Side-chain substitutions in a nanobody against mRNA interferase

The target was mRNA interferase, with the sequence: MVKQYQIYWVILDPTLGSEINKIRPCVVISPNESNQFLNTVLIAPITSKIRNFPMRLGVVLENKSGQICFDQIRCIDKMRLKAKIAALSINDIESVKNILKEYLVN

The starting nanobody, numbered sequentially along its chain, was: QVQLQESGGGLVQPGGSLRLSCAASGFTSRSAAMSWVRQAPGEGREWVSGILWFADETDYADSVKGRFTIARDNVKNTLYLLMDSLKSDDTAVYYCAKTNLLFSDNPWGNPDSWGQGTQVTVSS

Predicted starting complex, target first:
Amino acid sequence: MVKQYQIYWVILDPTLGSEINKIRPCVVISPNESNQFLNTVLIAPITSKIRNFPMRLGVVLENKSGQICFDQIRCIDKMRLKAKIAALSINDIESVKNILKEYLVN
Amino acid sequence: QVQLQESGGGLVQPGGSLRLSCAASGFTSRSAAMSWVRQAPGEGREWVSGILWFADETDYADSVKGRFTIARDNVKNTLYLLMDSLKSDDTAVYYCAKTNLLFSDNPWGNPDSWGQGTQVTVSS
Repeated sequence: MVKQYQIYWVILDPTLGSEINKIRPCVVISPNESNQFLNTVLIAPITSKIRNFPMRLGVVLENKSGQICFDQIRCIDKMRLKAKIAALSINDIESVKNILKEYLVN
Repeated sequence: QVQLQESGGGLVQPGGSLRLSCAASGFTSRSAAMSWVRQAPGEGREWVSGILWFADETDYADSVKGRFTIARDNVKNTLYLLMDSLKSDDTAVYYCAKTNLLFSDNPWGNPDSWGQGTQVTVSS
């Protein structure tokens, strides 16, 4: 079962040619209650392009630095989740919760 | 230390078939893409086909679509290229290559590991 705060390889947007060219690491942000029930999940992609935005959170994957992009939250079909990479640490989860509260309440 | 070893090349007549294998050792990445790349005499390298190791998603160059099939065996850590309806234009050294996809926009570009290659010759 796909769980909140897990990081997956996700194939995004097939409309620009080969689907493989749009594969990105993404963190699942939807709650487990909906993850268990729905065919879709909410995700935020992770990028290596570091920007000084308040809506972005630094993360380290396989010893490489990146940022979770909460300004790019998307709803996707679970079929686009290809493989689990990792799960967020407890400290990263707390930081995510704080950013999501601030961003969504605006 | 990833090591890639190709085999299965040889001499074949036009219209014939071959199966190439690439044995991978030291290969543990959940973020890997694997490719077949070929180089004809006097030519640059041409990407032939690729597979996302973790997702079994495949892609092919237009010149080989419908004739070649890429496959993998996770138990044996082996990549395959099944080549059918071979033509003289398919004559080349075929290389197995590995790319780390993490934070990459091009799953086939900038391989970090290469095999030594296996010769495929298509002639009557």

All structures and binding effects described here are computed estimates that await experimental confirmation.

The first step changed the nanobody's Phe54 to Trp, in CDR2, and with this substitution applied, predicted binding was reduced. The phenylalanine had rested against Trp9, Ile23 and Ala83 on the target's strands. The variant could not be placed reliably on the target, so it is only an inference that the larger ring overfilled this hydrophobic patch. Phe54 was kept.

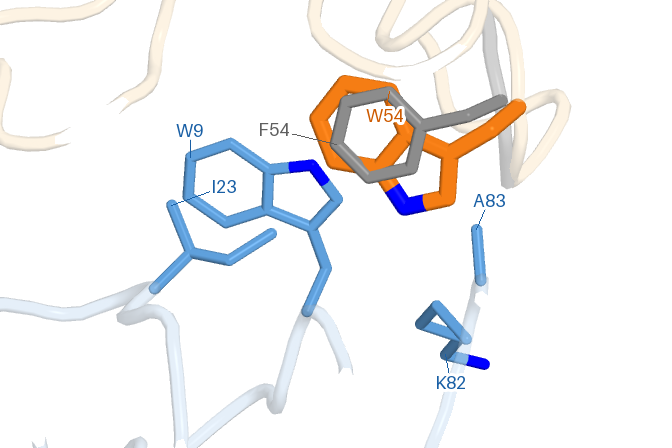
Phe54 to Trp, with the old side chain in gray, the new one in orange, and target residues Trp9, Ile23, Lys82 and Ala83 in blue. In every panel, a dashed line is a polar contact in that particular model; the text counts only contacts that most of the models share.

The second step combined Ser31 to Tyr in CDR1 with Leu102 to Gln in CDR3, and interaction with the target was predicted to be disfavoured. Ser31 had formed hydrogen bonds to the target's Trp9 and Glu62, while Leu102 had lain against its Trp9, Leu61, Glu62 and Lys64. No dependable arrangement emerged for the variant. Either added bulk at 31 or a polar amide in the largely nonpolar setting of 102 could have been responsible, and both substitutions were dropped.

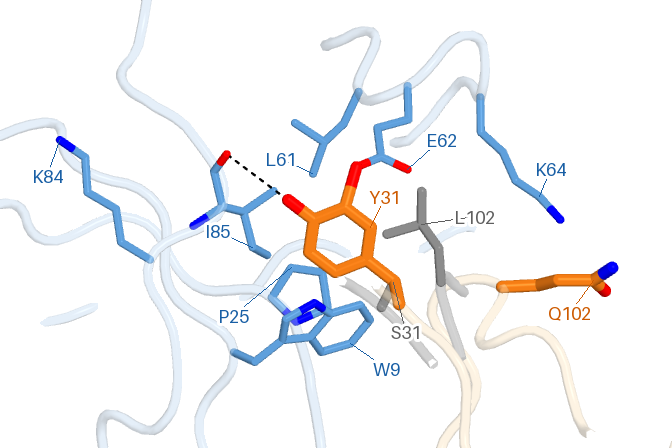
Ser31 to Tyr and Leu102 to Gln, with target residues including Trp9, Leu61, Glu62 and Lys64.

Computed binding strength for Asp105 to Glu, in CDR3, seemed level with the best design so far. The aspartate had only grazed the target's Asn21 and Arg24, and the glutamate only grazed Asn21. Lengthening an acidic side chain at the fringe of the interface apparently mattered little, and Asp105 stayed.

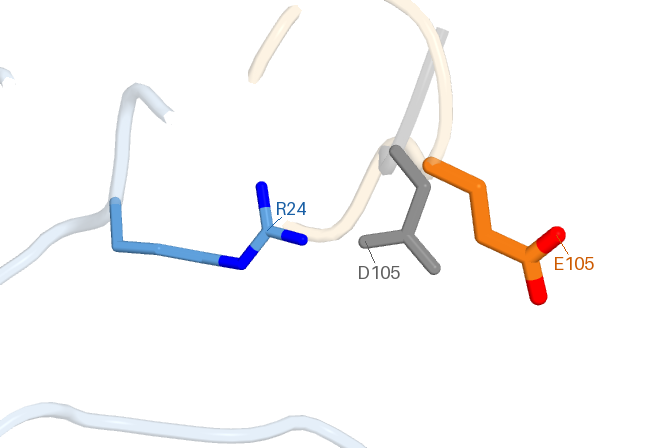
Asp105 to Glu, with the target's Arg24.

With Glu57 to Asn applied in CDR2, predicted binding was enhanced. The glutamate had contacted the target's Ile11, Ile20 and Lys82, forming a salt bridge with the lysine, whereas the asparagine retained only the contact with Ile20. The contacts alone did not explain the gain. One possibility is that the salt bridge failed to repay the cost of stripping water from a charge beside hydrophobic residues. Asn57 was carried forward.

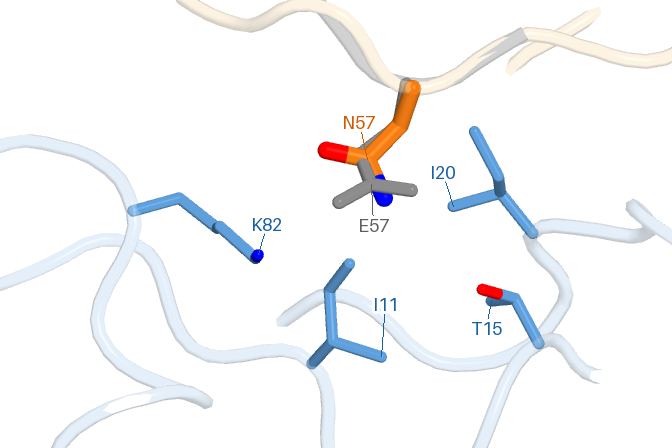
Glu57 to Asn, with target residues Ile11, Thr15, Ile20 and Lys82.

Under the Ala55 to Leu variant, also in CDR2, interaction was expected to be disfavoured. The alanine's methyl group had sat against the target's Lys82, and with leucine the binding geometry became uncertain. There may have been too little room for a longer, branched side chain. Ala55 was retained.

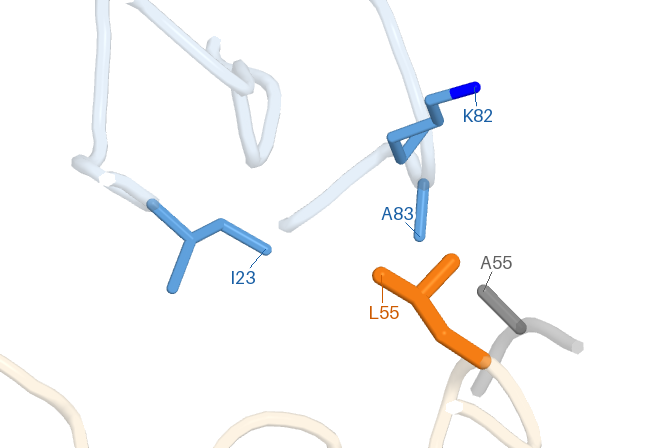
Ala55 to Leu, with target residues Ile23, Lys82 and Ala83.

Modelled binding strength for Ser31 to Leu seemed far lower than for the best design so far. The serine had nestled against the target's Trp9 and hydrogen-bonded to both Trp9 and Glu62. The variant gave no trustworthy complex to inspect, but a leucine side chain is larger and cannot form hydrogen bonds, which suggested that this site needed a compact polar group. The substitution was discarded.

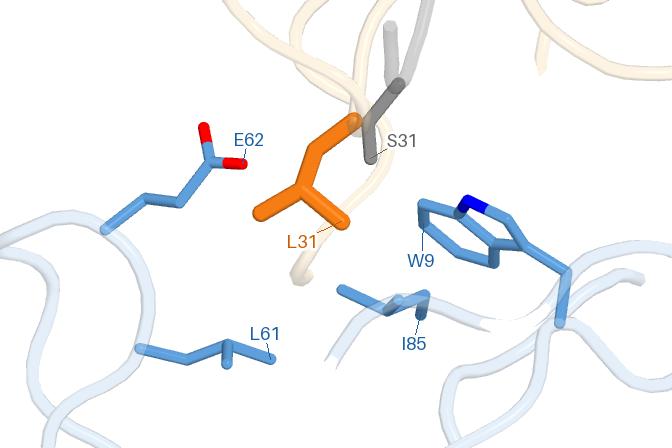
Ser31 to Leu, with target residues Trp9, Leu61, Glu62 and Ile85.

With Arg30 to Ser in CDR1 and Phe54 to Pro in CDR2 applied together, predicted binding was greatly reduced. Arg30 had made no lasting contact, whereas Phe54 had by then been touching the target's Trp9, Ile23, Lys82 and Ala83. Proline removes the aromatic ring and constrains the backbone, making it the likelier cause, although the variant's placement was unresolved and the two effects were not separated. Neither substitution was kept.

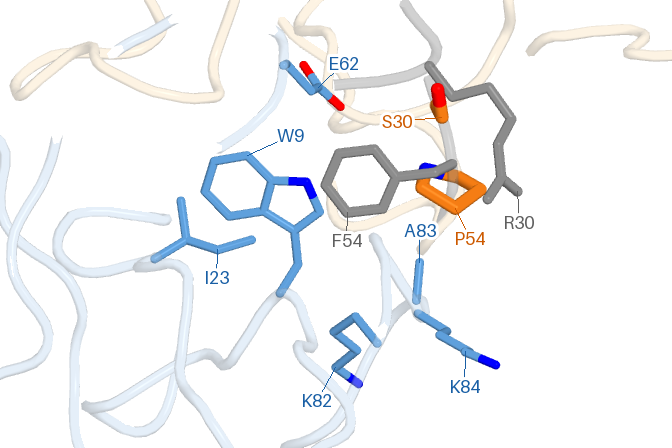
Arg30 to Ser and Phe54 to Pro, laid onto the earlier design's pose, with target residues including Trp9, Ile23, Lys82 and Ala83.

Under the Thr58 to Asn variant, in CDR2, the computed interaction was essentially unaffected. The threonine had brushed Ser18 and Ile20 in a target loop, and the asparagine brushed these along with Glu19. Such glancing contacts seemed to contribute little with either polar residue, and Thr58 remained.

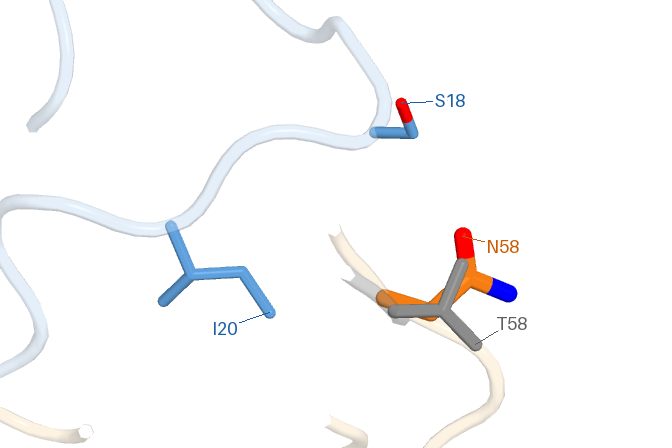
Thr58 to Asn, with target residues Ser18 and Ile20.

Predicted binding strength for Met34 to Leu, in CDR1, was about level with the best design so far. Neither side chain engaged the target in a sustained way, so the exchange of one hydrophobic residue for another presumably left the binding surface much as it was. Met34 was kept.

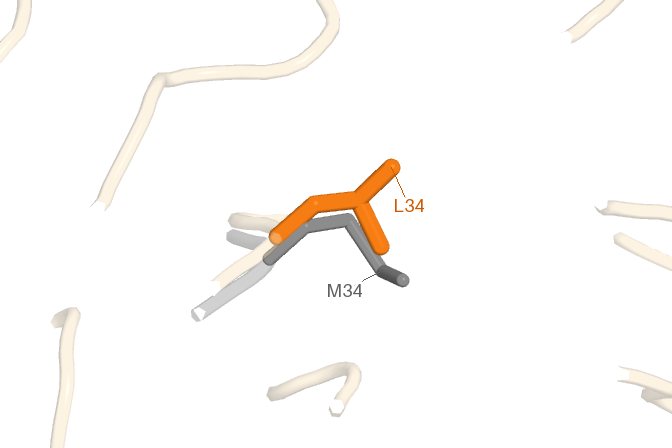
Met34 to Leu, with no target residue close enough to be drawn.

The next step paired Ser31 to Asn with Asn57 to Ile, and with both applied, modelled binding was enhanced. Asn31 preserved the serine's hydrogen bonds to the target's Trp9 and Glu62 and still lay against Trp9. At position 57, contact moved from the target's Ile20 to its Lys82, whose long aliphatic stem can suit an isoleucine. Elsewhere, the nanobody's Phe54 lost contact with the target's Lys82, and its Leu102 with the target's Lys64. The gain could not be assigned to either substitution alone, and both were carried forward.

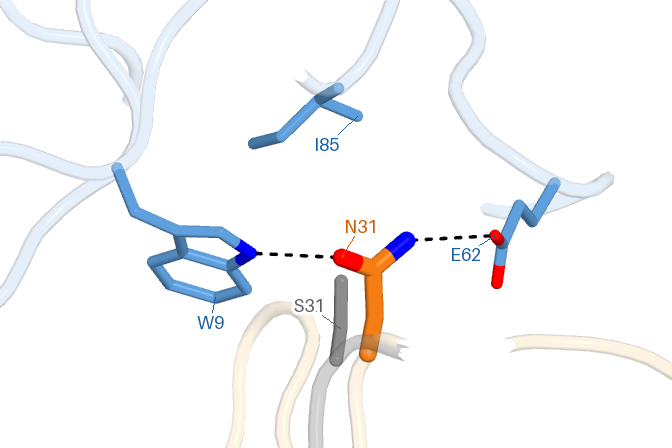
Ser31 to Asn, with target residues Trp9, Glu62 and Ile85.

Met34 to Leu was then tried on this new background, and interaction was predicted to be unaffected. As before, neither methionine nor leucine held any steady contact with the target, and the methionine stayed.

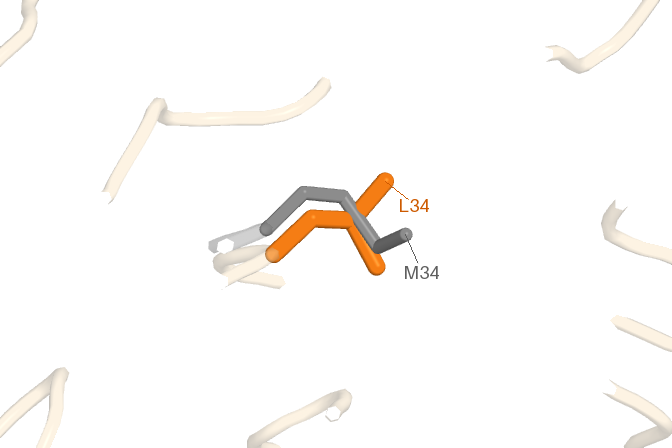
Met34 to Leu on the updated design, with no target residue near enough to appear.

Computed binding strength for Asp59 to Glu, in CDR2, seemed on a par with the best design so far. The aspartate had scarcely reached the target's Ser18, while the longer glutamate formed a hydrogen bond to Ser18 and leaned on Ile20. These added contacts brought no clear benefit, perhaps because they were offset by the cost of partly burying a carboxylate. The substitution was not adopted.

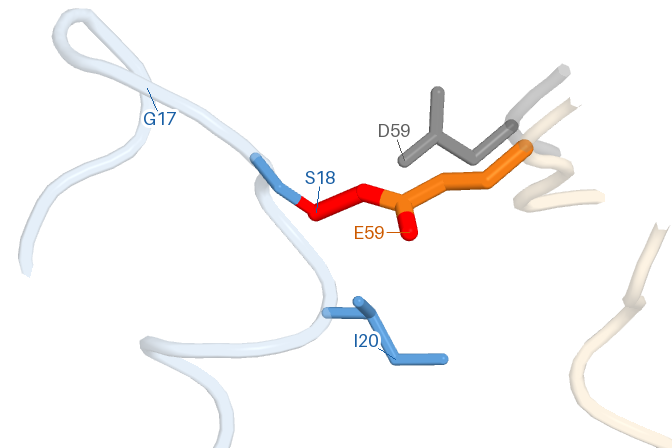
Asp59 to Glu, with target residues Gly17, Ser18 and Ile20.

With Leu102 to Ile applied in CDR3, binding was predicted to be enhanced. The isoleucine kept the leucine's contacts with the target's Trp9, Leu61, Glu62 and Ile85, regained contact with Lys64, and added a backbone hydrogen bond to that lysine. Since the two side chains are isomers, the difference probably lay in shape: branching closer to the main chain may have settled the loop in a position suited to that bond. Ile102 was carried forward.

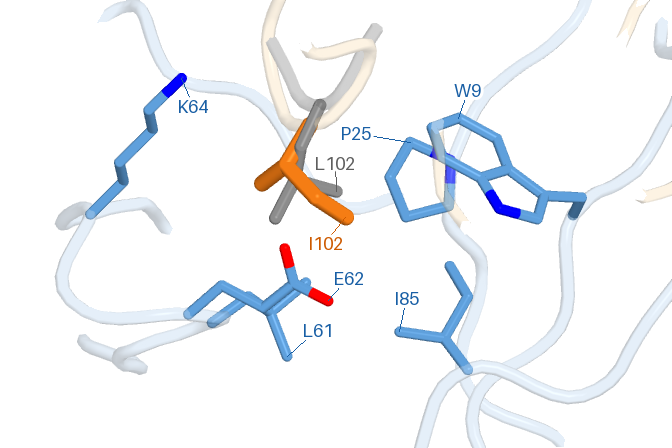
Leu102 to Ile, with target residues Trp9, Pro25, Leu61, Glu62, Lys64 and Ile85.

Under the neighbouring Leu101 to Ile variant, the modelled interaction was disfavoured. Both side chains rested on the target's Trp9, and the nanobody's Leu52 even gained a contact with the target's Ile23, so the contacts did not account for the loss. The same exchange had opposite effects at adjacent positions, which suggested that local shape mattered beyond hydrophobicity. Leu101 was retained.

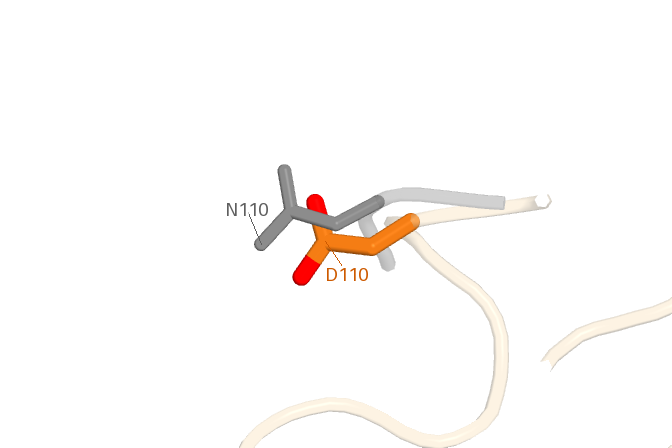
Leu101 to Ile, with the target's Trp9.

Predicted binding strength for Asp59 to Trp was higher than for the best design so far. Where the aspartate had only skimmed the target's Ser18, the tryptophan formed a hydrogen bond to the backbone of Ser18 and spread across Ser18, Glu19, Ile20 and Ile23. The nanobody's Leu101 also gained contact with the target's Ile20, while its Phe54 drew away from Ile23. Glutamate had also reached Ser18, without benefit, so the advantage probably came from the broad, uncharged indole covering the loop and its isoleucines. Trp59 was carried forward.

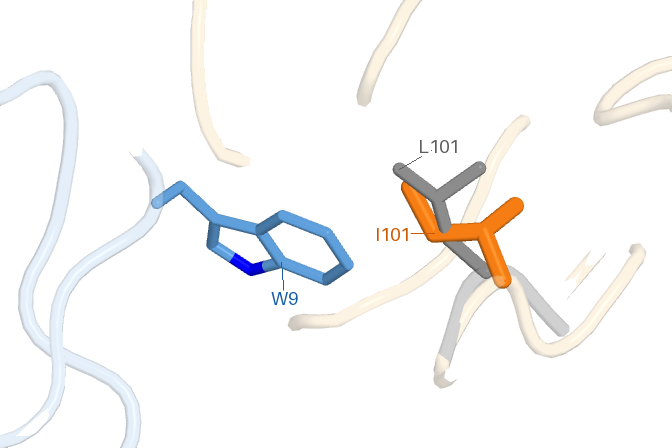
Leu101 to Ile, with the target's Trp9.



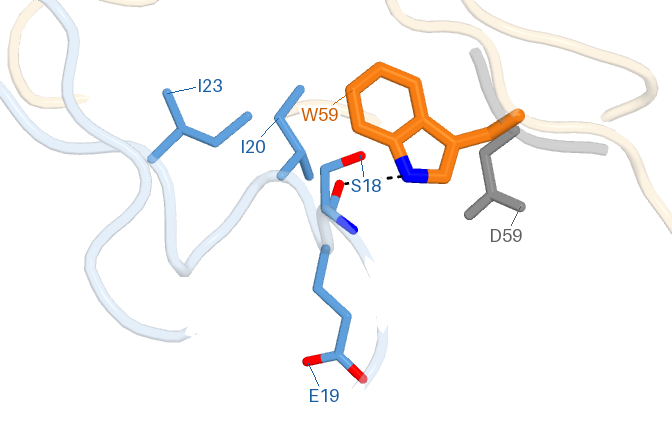
Asp59 to Trp, with target residues Ser18, Glu19, Ile20 and Ile23.

With Asn31 to Ile applied in CDR1, computed binding was sharply reduced. The isoleucine still touched the target's Trp9 and Glu62, but the asparagine's hydrogen bonds to both were gone, as was its contact with Ile85. The nanobody's Ser29 also lost its hydrogen bond to Glu62, and its Trp59 lost contact with the target's Ile23. The nanobody's Arg30 gained a salt bridge with Glu62 and backbone-mediated hydrogen bonds with Trp9 and Ile85, which evidently did not compensate. Together with the earlier leucine result, this pointed to a need for hydrogen bonding at position 31. Asn31 was kept.

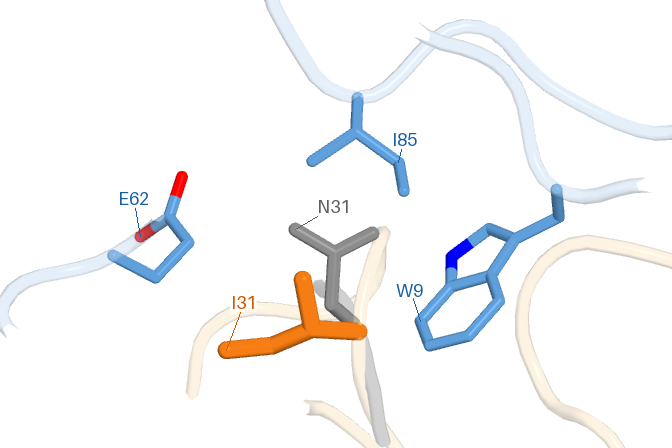
Asn31 to Ile, with target residues Trp9, Glu62 and Ile85.

The best design overall carried Ser31 to Asn, Glu57 to Ile, Asp59 to Trp and Leu102 to Ile. It was predicted to bind far better than the starting nanobody, and its modelled interface was of moderate confidence.

Its sequence was: QVQLQESGGGLVQPGGSLRLSCAASGFTSRNAAMSWVRQAPGEGREWVSGILWFADITWYADSVKGRFTIARDNVKNTLYLLMDSLKSDDTAVYYCAKTNLIFSDNPWGNPDSWGQGTQVTVSS

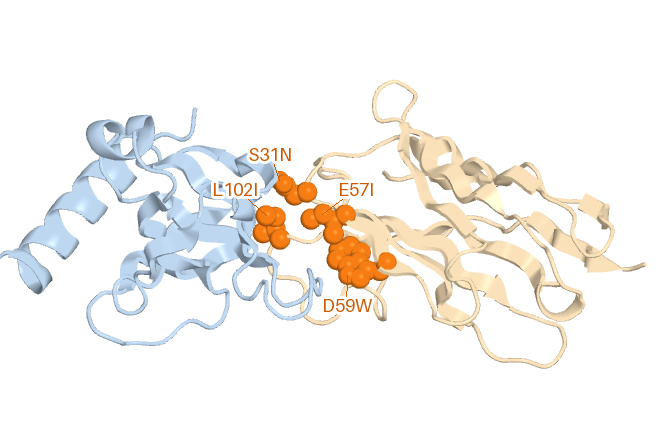
The whole final complex, with the target in pale blue, the nanobody in pale orange, and the side chains that differ from the start as orange spheres.

The predictions favoured a binder that surrounded the target's Trp9 with hydrophobic side chains of particular shapes: phenylalanine at 54, leucine at 101 and isoleucine at 102. Beside them, position 31 called for a compact polar residue, asparagine or serine, able to hydrogen-bond to the target's Trp9 and Glu62. The target loop around Ile20 was best covered by tryptophan at 59, alongside the nanobody's Leu52, Pro107 and Trp108. The nanobody's Phe103, which was never varied, lay across target residues Ile46 to Ser48, Leu61, and Lys64 to Gly66. At 57, uncharged residues were preferred to glutamate despite its salt bridge. The predictions argued against aliphatic residues at 31, extra bulk at 54 or 55, isoleucine at 101 and probably proline at 54, and they offered little reward for conservative exchanges at or beyond the edge of the interface.